A minibinder against a DUF2384 domain-containing protein, mutation by mutation

The target is a DUF2384 domain-containing protein from Pseudomonas.

Target sequence: MDAVDLPRMSVPALMEYLRAADGVSVSLERYLQVFAMHPETLAARAGVTCRELSHTPESAPVQAFIRDALRVVLMLAESGSSLDRVIFCFRNEPLPAFDYRTAEELVSAGKTDHVLQFIESWLAGAQG

Starting binder sequence: MEIQEIYEEISERIRKIFNKARDEALAKGDKKKLKLVVRINKRIMWKLFYEYQEKLRELRKKQ

Here is the predicted structure of the unmutated complex.
Amino acid sequence: MDAVDLPRMSVPALMEYLRAADGVSVSLERYLQVFAMHPETLAARAGVTCRELSHTPESAPVQAFIRDALRVVLMLAESGSSLDRVIFCFRNEPLPAFDYRTAEELVSAGKTDHVLQFIESWLAGAQG
Amino acid sequence: MEIQEIYEEISERIRKIFNKARDEALAKGDKKKLKLVVRINKRIMWKLFYEYQEKLRELRKKQ
């Protein structure tokens, strides 16, 4: 799989890159590549076993985690930061308002709407 | 080992160490330790990220 040039990639280009062949699901392989994520970690985040992830990557819990993660990433990208920085922050930036959990951890915990509300407030000028 | 696989492995190990230290500091209510752990983790993770992105740029130039 070719290296993806995230620093120069647009949001629409990323979403098209991530689209699976069935046209409706997100490609697990491409998601793992883009997020620099080990499959075992994604299985844990989605609440499935590695076997379940390998056999049914289009399953509801896997796709729900991935779609929610992408919702947060797309909102963070409204800040104007490049996708490589946005994805890095999603995975690694500890959020003081959430006991220094990352956005990725919060999505995994079912708190996607809380994270989105926080980011929306932040983008509206509360933090710049 | 591919550069991405190395980055994935190293970053995952650092993340696990940070998460454990963060959770322990939170459980004890040790705000000073928590802020120190967070500051060190951010410095290390950003440095690793920048080095990884630089290596990816080098590979793209060869294509």

Everything said here about structure and binding is inferred by computation; none of it has been observed in an experiment.

Would it be possible to say how binding shifts, if at all, in the mutant with Asn19 to Tyr and Arg22 to Glu? It is predicted to shift sharply downward, so the parent stays, as it does after every mutant not said to replace it. Both residues sit on the binder's first helix. In the parent, Arg22 hydrogen-bonds to the backbone of the target's Tyr100, lies against Tyr100 and Arg101, and forms a salt bridge with the target's Glu105. Asn19 only grazes Glu105. The mutant complex cannot be placed with confidence, so its new contacts are unknown. A likely factor is that Glu22 brings a negative charge towards Glu105, though the two mutations are not separated.

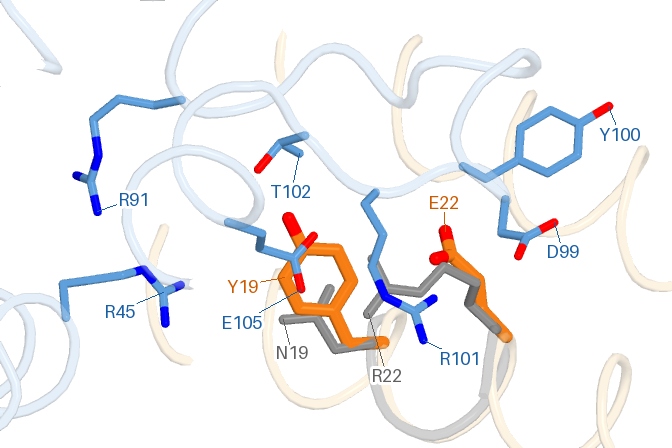
Arg22 to Glu and Asn19 to Tyr, with the old side chains in gray, the new ones in orange and target residues including Tyr100, Arg101 and Glu105 in blue. Only one of the repeated predictions is pictured each time, with dashes for its possible hydrogen bonds; only those that persist from model to model count as bonds in the text.

What is the verdict on Glu12 to Thr, Phe18 to Val and Arg22 to Tyr together: a help, a hindrance, or neither? A severe hindrance, by prediction. All three positions are on the first helix. The parent's Glu12 hydrogen-bonds to the target's Thr41, Phe18 rests on the target's Pro94, and Arg22 holds its place by Tyr100, Arg101 and Glu105. Again the model finds no trustworthy placement for the mutant. Tyr22 is aromatic but uncharged, so it cannot keep the salt bridge with Glu105, which may be part of the loss. Val18 is also smaller than Phe, and the shares cannot be divided.

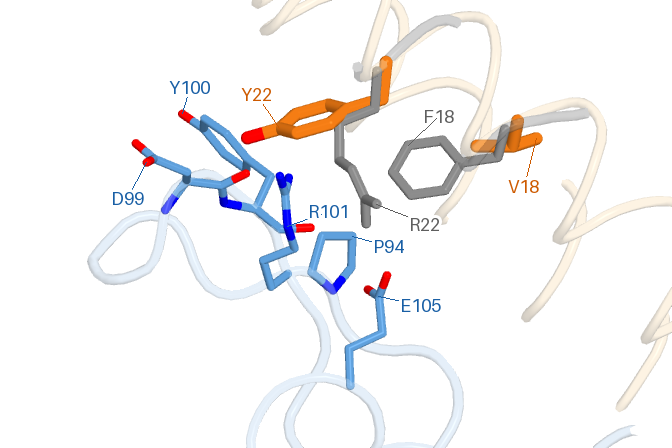
Arg22 to Tyr and Phe18 to Val, drawn with the target's Pro94, Tyr100, Arg101 and Glu105.

Does combining Arg22 to Leu with Lys42 to Asn improve binding, or is it a liability? It is predicted to be a heavy liability. Lys42, on the binder's second helix, pairs with the target's Glu93 and lies along Pro94, while Arg22 pairs with Glu105. Both replacements are uncharged, so both salt bridges would be expected to go. That is a reasonable explanation, but the mutant's pose is too uncertain to confirm it or to say which loss matters more.

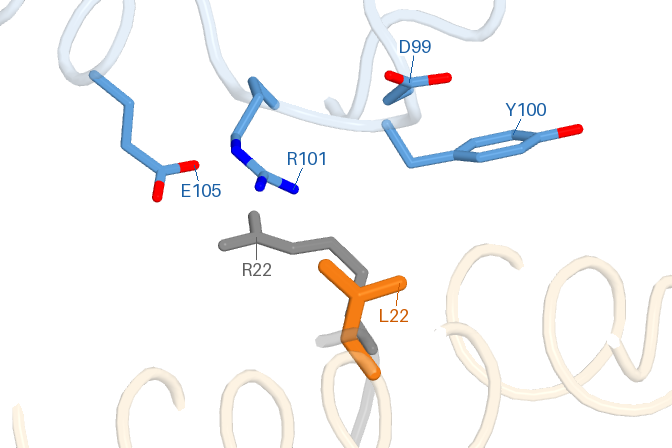
Arg22 to Leu, drawn with the target's Asp99, Tyr100, Arg101 and Glu105.

Does the mutant with Glu12 to Asp, Trp46 to Glu and Arg57 to Glu represent an improvement in binding? Yes, a clear one by prediction, and it becomes the parent. On the second helix, Trp46 packs against the target's Phe88 and Cys89; Glu46 gives that up for a salt bridge with the target's Arg85. Asp12 loses the contact with Thr41, and residue 57 has no steady contact before or after. The binder also shifts: Gln4 now reaches the target's Ala36, Met37 and His38, while Arg15 loses its hydrogen bond to Asn92. An acid opposite Arg85 plausibly helps, but the three mutations arrive together.

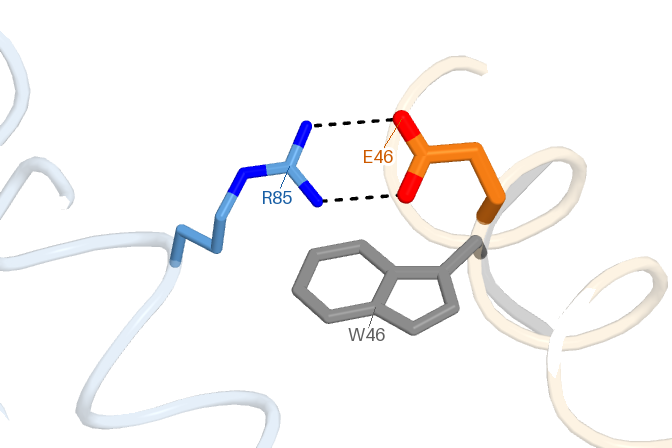
Trp46 to Glu, drawn with the target's Arg85.

Keep, cut, or indifferent: what is the call on Met45 to Ser, Glu46 to Asp and Phe49 to Leu? Cut; predicted binding worsens greatly. These neighbors share the second helix. Met45 touches the target's Phe88, Cys89, Asn92 and Glu93, but Ser45 keeps only Phe88. Asp46 loses the salt bridge with Arg85. Phe49 packs on Asp84, Arg85 and Phe88, whereas Leu49 keeps only Phe88. A new salt bridge from Glu57 to the target's Arg8 does not make up for this. The shared theme is smaller side chains covering less of the target, an inference that fits all three without ranking them.

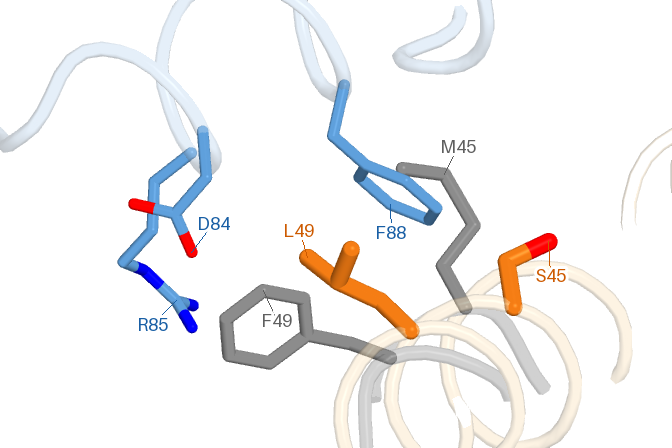
Met45 to Ser and Phe49 to Leu, drawn with the target's Asp84, Arg85 and Phe88.

Is there any binding penalty from Leu34 to Val with Glu46 to Asp? Yes, a large one is predicted. Yet the contacts at the two positions look nearly unchanged: residue 34, on the second helix, still only brushes the target's Tyr100, and Asp46 keeps the salt bridge with Arg85. Elsewhere, Val38 lets go of Tyr100, while Glu8 gains His38 and Tyr52 gains Phe88. These contacts do not explain so large a drop.

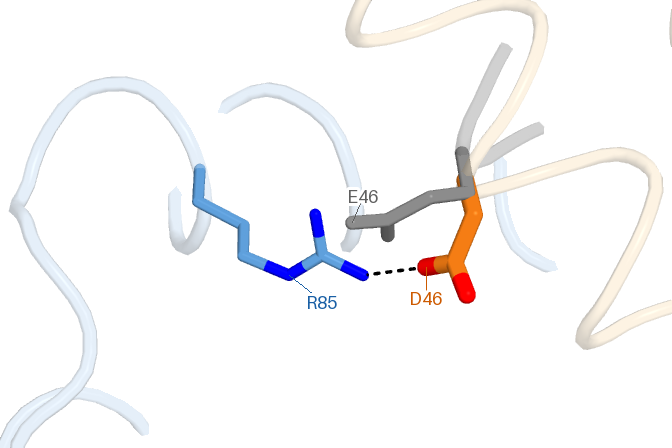
Glu46 to Asp, drawn with the target's Arg85.

How does binding shift, if at all, with Glu8 to Asp and Phe49 to Leu? Far downward, by prediction. On the first helix, Glu8 hydrogen-bonds to the target's His38; the shorter Asp8 rests on Ala36 instead. On the second, Leu49 keeps Phe88 but loses Asp84 and Arg85. Leu34 gains a contact with Tyr100, which evidently does not rescue the mutant. Leu is smaller than Phe and not aromatic, so poorer coverage around Phe88 is a fair inference, with Asp8 possibly adding to the harm.

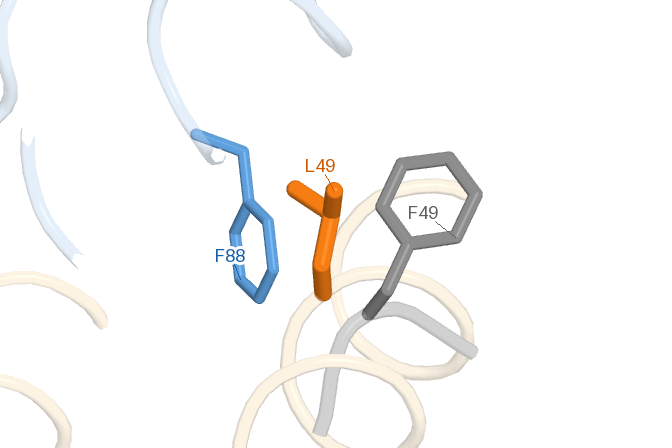
Phe49 to Leu, drawn with the target's Phe88.

What is the verdict on Gln4 to His, Leu34 to Phe and Phe49 to Asn: a help, a hindrance, or neither? A serious hindrance, as modelled. His4 loses Gln4's contacts with Ala36, Met37 and His38. Phe34 does gain proper packing on Tyr100, but Asn49 retains only Phe88. The binder shifts, and Tyr7 loses Phe88, Arg91 and Asn92, while Asp12 picks up a hydrogen bond to Thr41. A small polar Asn is probably a poor substitute for Phe beside Phe88, though His4 may share the blame.

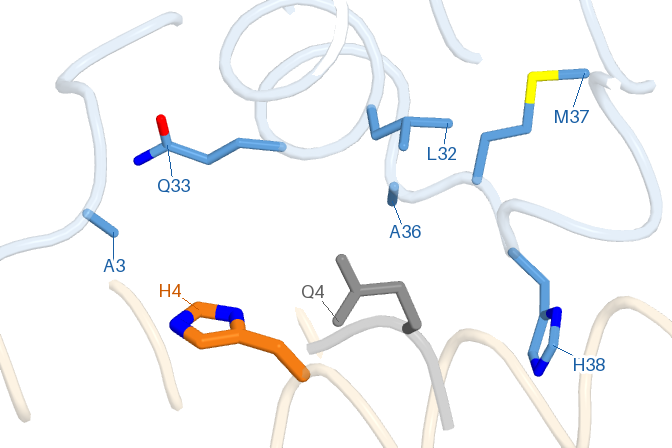
Gln4 to His, drawn with target residues including Gln33, Ala36, Met37 and His38.

Does the mutant with Ile3 to Arg, Arg15 to Met and Phe49 to Leu bind better, or are its mutations a liability? A strong liability, according to the prediction. In the parent, Ile3 packs on the target's Ala36 from the start of the first helix, Arg15 has no steady contact, and Phe49 covers Asp84, Arg85 and Phe88. The mutant has no reliable placement. Arg3 swaps a greasy side chain for a charged one next to Ala36, which may hurt, but Leu49 is present too and the causes stay mixed.

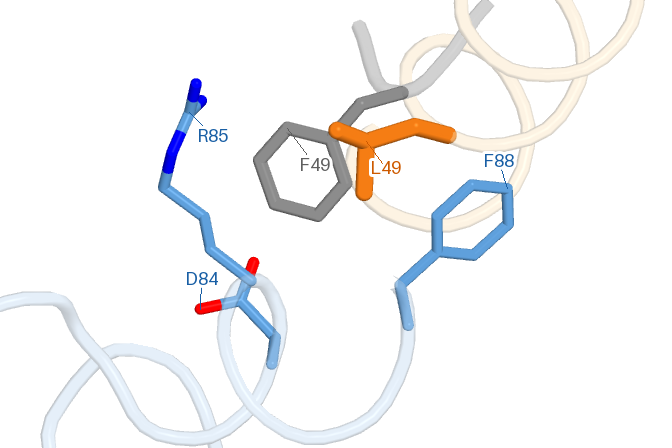
Phe49 to Leu, drawn with the target's Asp84, Arg85 and Phe88.

Do Arg15 to Ala, Phe49 to Tyr and Arg60 to Lys together represent an improvement? No, a large regression is predicted. This is surprising from the contacts alone. Tyr49 still packs on Asp84 and Phe88 and adds a hydrogen bond to Asp84, losing only Arg85. Lys60, late in the second helix, gains a salt bridge with the target's Asp5. Ala15 touches nothing steadily, as Arg15 did before it. The pose moves, and Gln4 trades Ala36, Met37 and His38 for a hydrogen bond to the backbone of Gln33. The contacts leave the size of the loss unexplained.

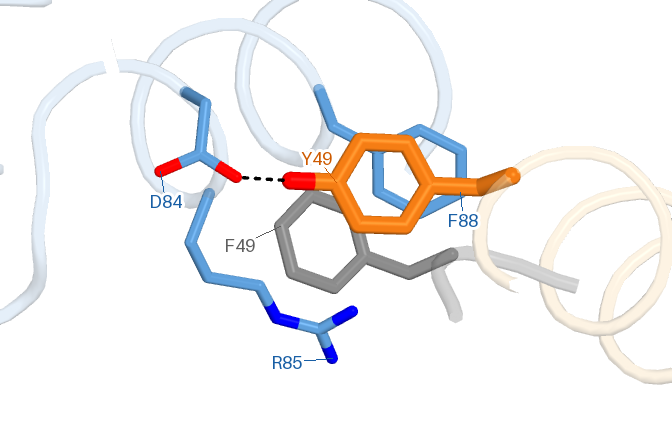
Phe49 to Tyr, drawn with the target's Asp84, Arg85 and Phe88.

Keep, cut, or indifferent: Ile10 to Met, Leu34 to Val and Phe49 to Ser? Cut; binding is predicted to worsen, plainly though less drastically than in the mutant before. Ile10, on the first helix, packs on Phe88, and Met10 loses that contact. Ser49 keeps Phe88 but not Asp84 or Arg85. Val34, by contrast, now packs on Tyr100. Two hydrophobic contributions around Phe88 are reduced at once, which is a likely but unproven reason.

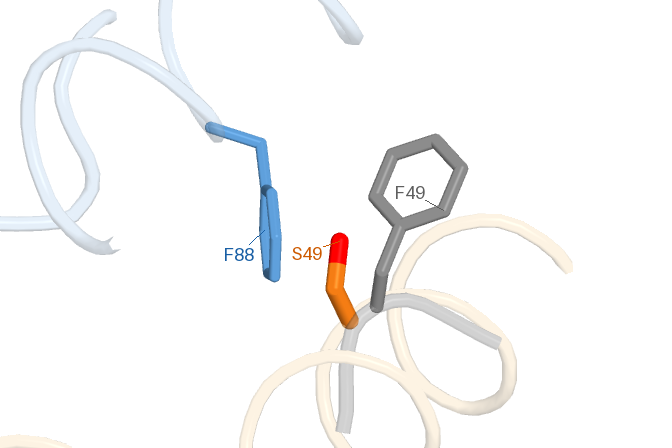
Phe49 to Ser, drawn with the target's Phe88.

Is there any penalty from Gln4 to Thr, Ser11 to Thr and Phe18 to Tyr? None is predicted, and no bonus either; the parent stays. Thr4 gives up Ala36, Met37 and His38, and Thr11 loses Ser11's hydrogen bond to the target's Asn92. Tyr18 loses its packing on Pro94 and Tyr100 but hydrogen-bonds to the backbone of Tyr100. With the shifted pose, Asp12 also gains a hydrogen bond to Thr41. Gains and losses seem to offset each other.

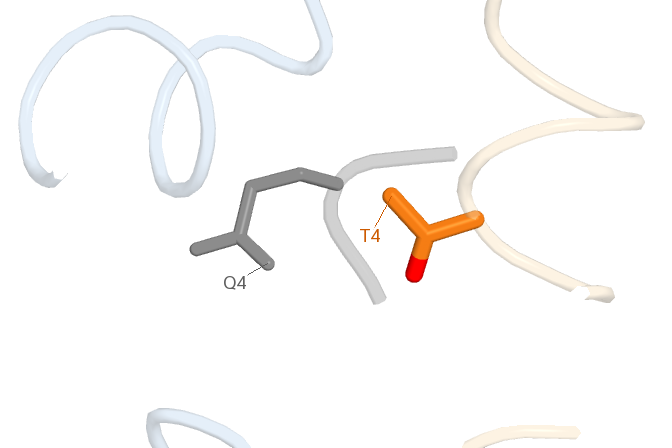
Gln4 to Thr, with no target residue close enough to be drawn.

How does binding shift, if at all, with Ser11 to Asn and Phe49 to Lys? Far downward, by prediction. The parent has Ser11 hydrogen-bonded to Asn92 and Phe49 packed on Asp84, Arg85 and Phe88. No dependable pose emerges for the mutant. Lys49 puts a positive charge near the target's Arg85 and removes an aromatic ring from Phe88's surroundings, so it is a plausible culprit, but Asn11 cannot be excluded.

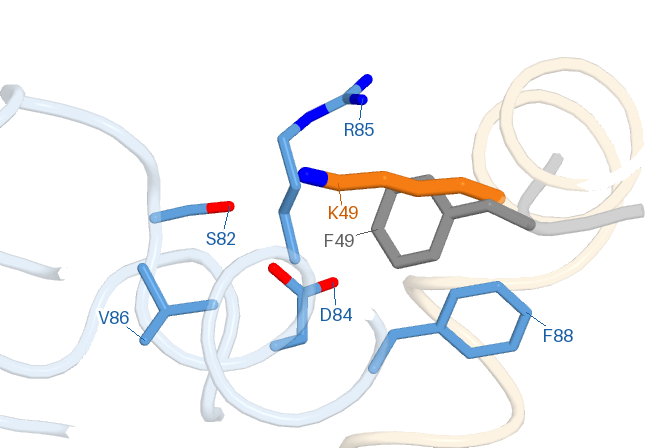
Phe49 to Lys, drawn with target residues including Asp84, Arg85 and Phe88.

What is the verdict on Ile3 to Val with Phe49 to Leu: a help, a hindrance, or neither? A major hindrance, as predicted. The slightly smaller Val3 no longer reaches Ala36. Leu49 holds on to Arg85 and Phe88 and loses only Asp84. Gln4 leaves Ala36, Met37 and His38 for the backbone of Gln33, while Glu8 gains Ala36 and His38. Reduced hydrophobic bulk at both positions may contribute, yet the contact changes look modest beside the predicted loss.

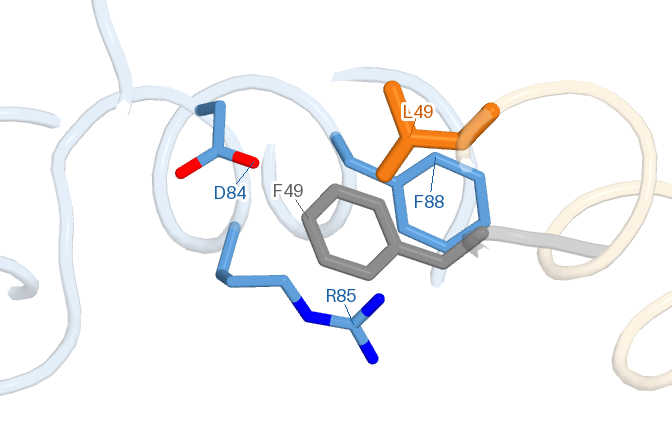
Phe49 to Leu, drawn with the target's Asp84, Arg85 and Phe88.

Does the combination of Gln4 to Thr, Phe18 to Tyr and Asn41 to Phe improve binding, or is it a liability? It is predicted to improve binding clearly, and this mutant becomes the parent. Thr4 keeps only Ala36. Tyr18 stays on Pro94 and adds a hydrogen bond to the backbone of Tyr100. On the second helix, Asn41 touches Pro94, while Phe41 covers both Asn92 and Pro94. Glu8 gains Ala36 and Met37, and Asp12 gains Thr41, though Tyr7 loses Phe88, Arg91 and Asn92. The first two mutations were neutral when joined by Ser11 to Thr; here Ser11 is kept and Phe41 is new. The larger aromatic Phe41 is a likely contributor, not a proven one.

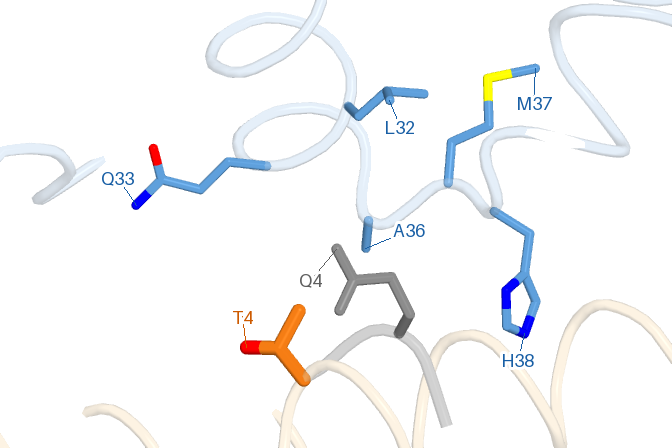
Gln4 to Thr, drawn with target residues including Gln33, Ala36, Met37 and His38.

Does the mutant with Glu8 to Asp, Asp12 to Leu and Glu46 to Gln represent an improvement? No, a plain regression is predicted. Asp8 actually gains: it touches Ala36, Met37 and His38 and hydrogen-bonds to the backbone of His38. Leu12, however, loses Asp12's hydrogen bond to Thr41 and salt bridge with Arg91, and Gln46 keeps Phe88 but loses the salt bridge with Arg85. Removing two negative charges that face target arginines is the simplest inference, without saying which matters more.

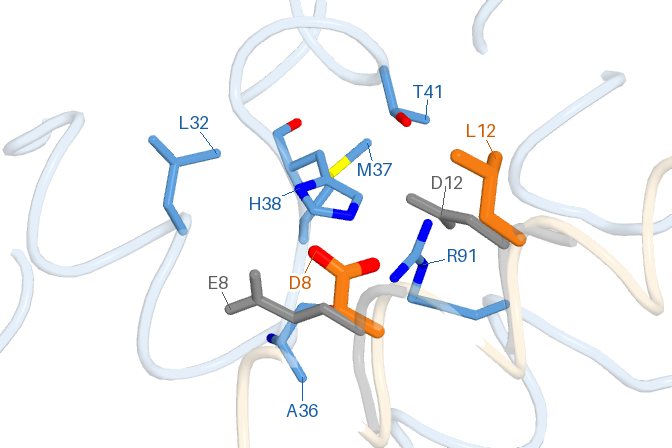
Glu8 to Asp and Asp12 to Leu, drawn with target residues including Ala36, Met37, His38, Thr41 and Arg91.

Keep, cut, or indifferent: Met1 to Ser with Asn19 to Ala? Keep; binding is predicted to improve clearly, and the mutant becomes the parent. Met1, in the loop before the first helix, has no steady contact, whereas Ser1 hydrogen-bonds to the target's Asp2. Thr4 also gains a hydrogen bond to Asp2. Ala19 grazes Glu105 just as Asn19 did. The small polar Ser1 beside Asp2 is the more visible change, but Ala19 may contribute in ways the contacts do not show.

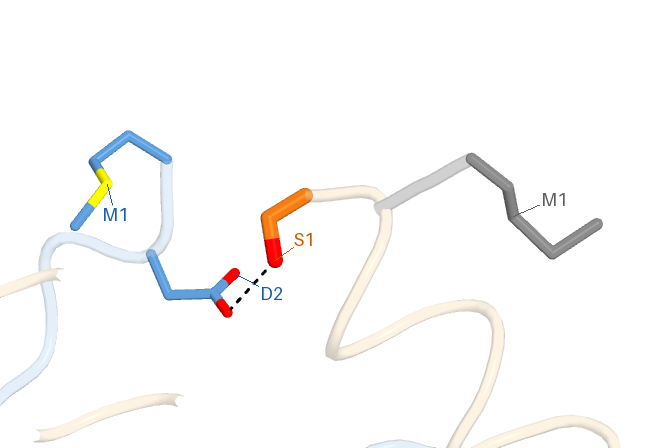
Met1 to Ser, drawn with the target's Met1 and Asp2.

Is there any penalty from Arg22 to Lys, Leu26 to Arg and Phe49 to Tyr? Yes, a very large one is predicted. The parent's Arg22 holds Tyr100, Arg101 and Glu105, Leu26 packs on the target's Asp99, and Phe49 covers Asp84, Arg85 and Phe88. In the mutant the binder settles in a different pose, and none of the three new residues keeps a steady contact. Lys22 retains the positive charge, so charge alone does not secure this arrangement; beyond that, the three effects cannot be separated.

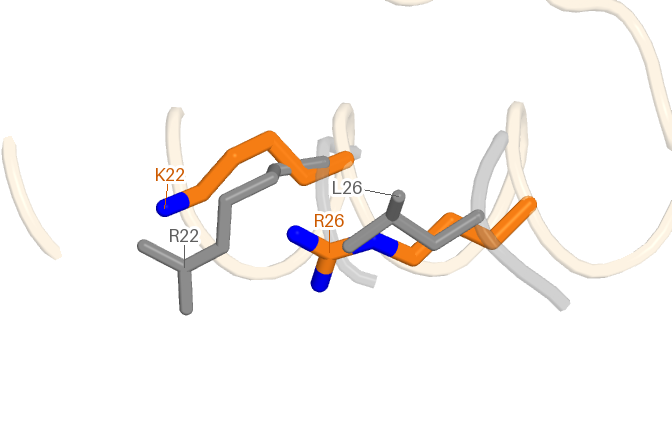
Arg22 to Lys and Leu26 to Arg, with no target residue close enough to be drawn.

The overall best is therefore the mutant that brought in Ser1 and Ala19 on top of the earlier accepted mutations. It is predicted to bind far better than the starting design.

Final binder sequence: SEITEIYEEISDRIRKIYAKARDEALAKGDKKKLKLVVRIFKRIMEKLFYEYQEKLEELRKKQ

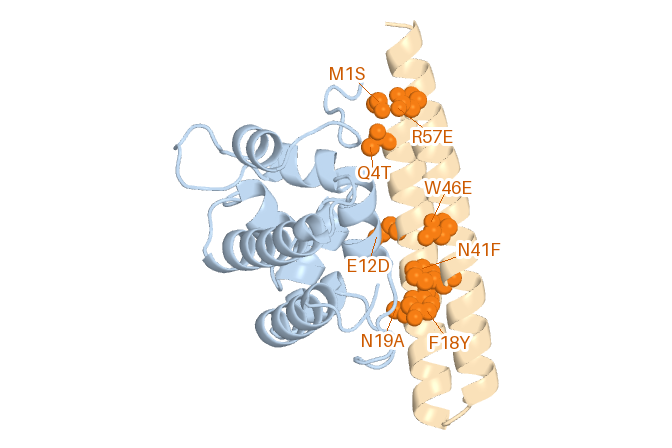
The whole final complex, with the target in pale blue, the binder in pale orange and the side chains that differ from the start as orange spheres.

What does this target want from a binder? The predictions favor Arg at position 22, serving Tyr100, Arg101 and Glu105: Glu, Tyr, Leu and Lys all appear only in far weaker mutants, always with company. They favor Phe at 49, against Asp84, Arg85 and Phe88. Leu, Asn, Tyr, Ser and Lys there all accompany losses, again never alone. Glu suits position 46, facing Arg85; Asp and Gln appear only in losing combinations. An acid at 12 can serve Thr41 and Arg91, and Leu there coincides with a loss.

Around Pro94, aromatic residues at 18 and 41 look favorable, and Lys42 adds a salt bridge with Glu93. Near the target's Asp2, small polar residues at 1 and 4 fit the best design. The things to avoid are uncharged or acidic replacements for Arg22, small or polar ones for Phe49, and loss of the negative charge opposite Arg85. Since every mutant combines mutations, these are leanings to test one at a time, not settled rules.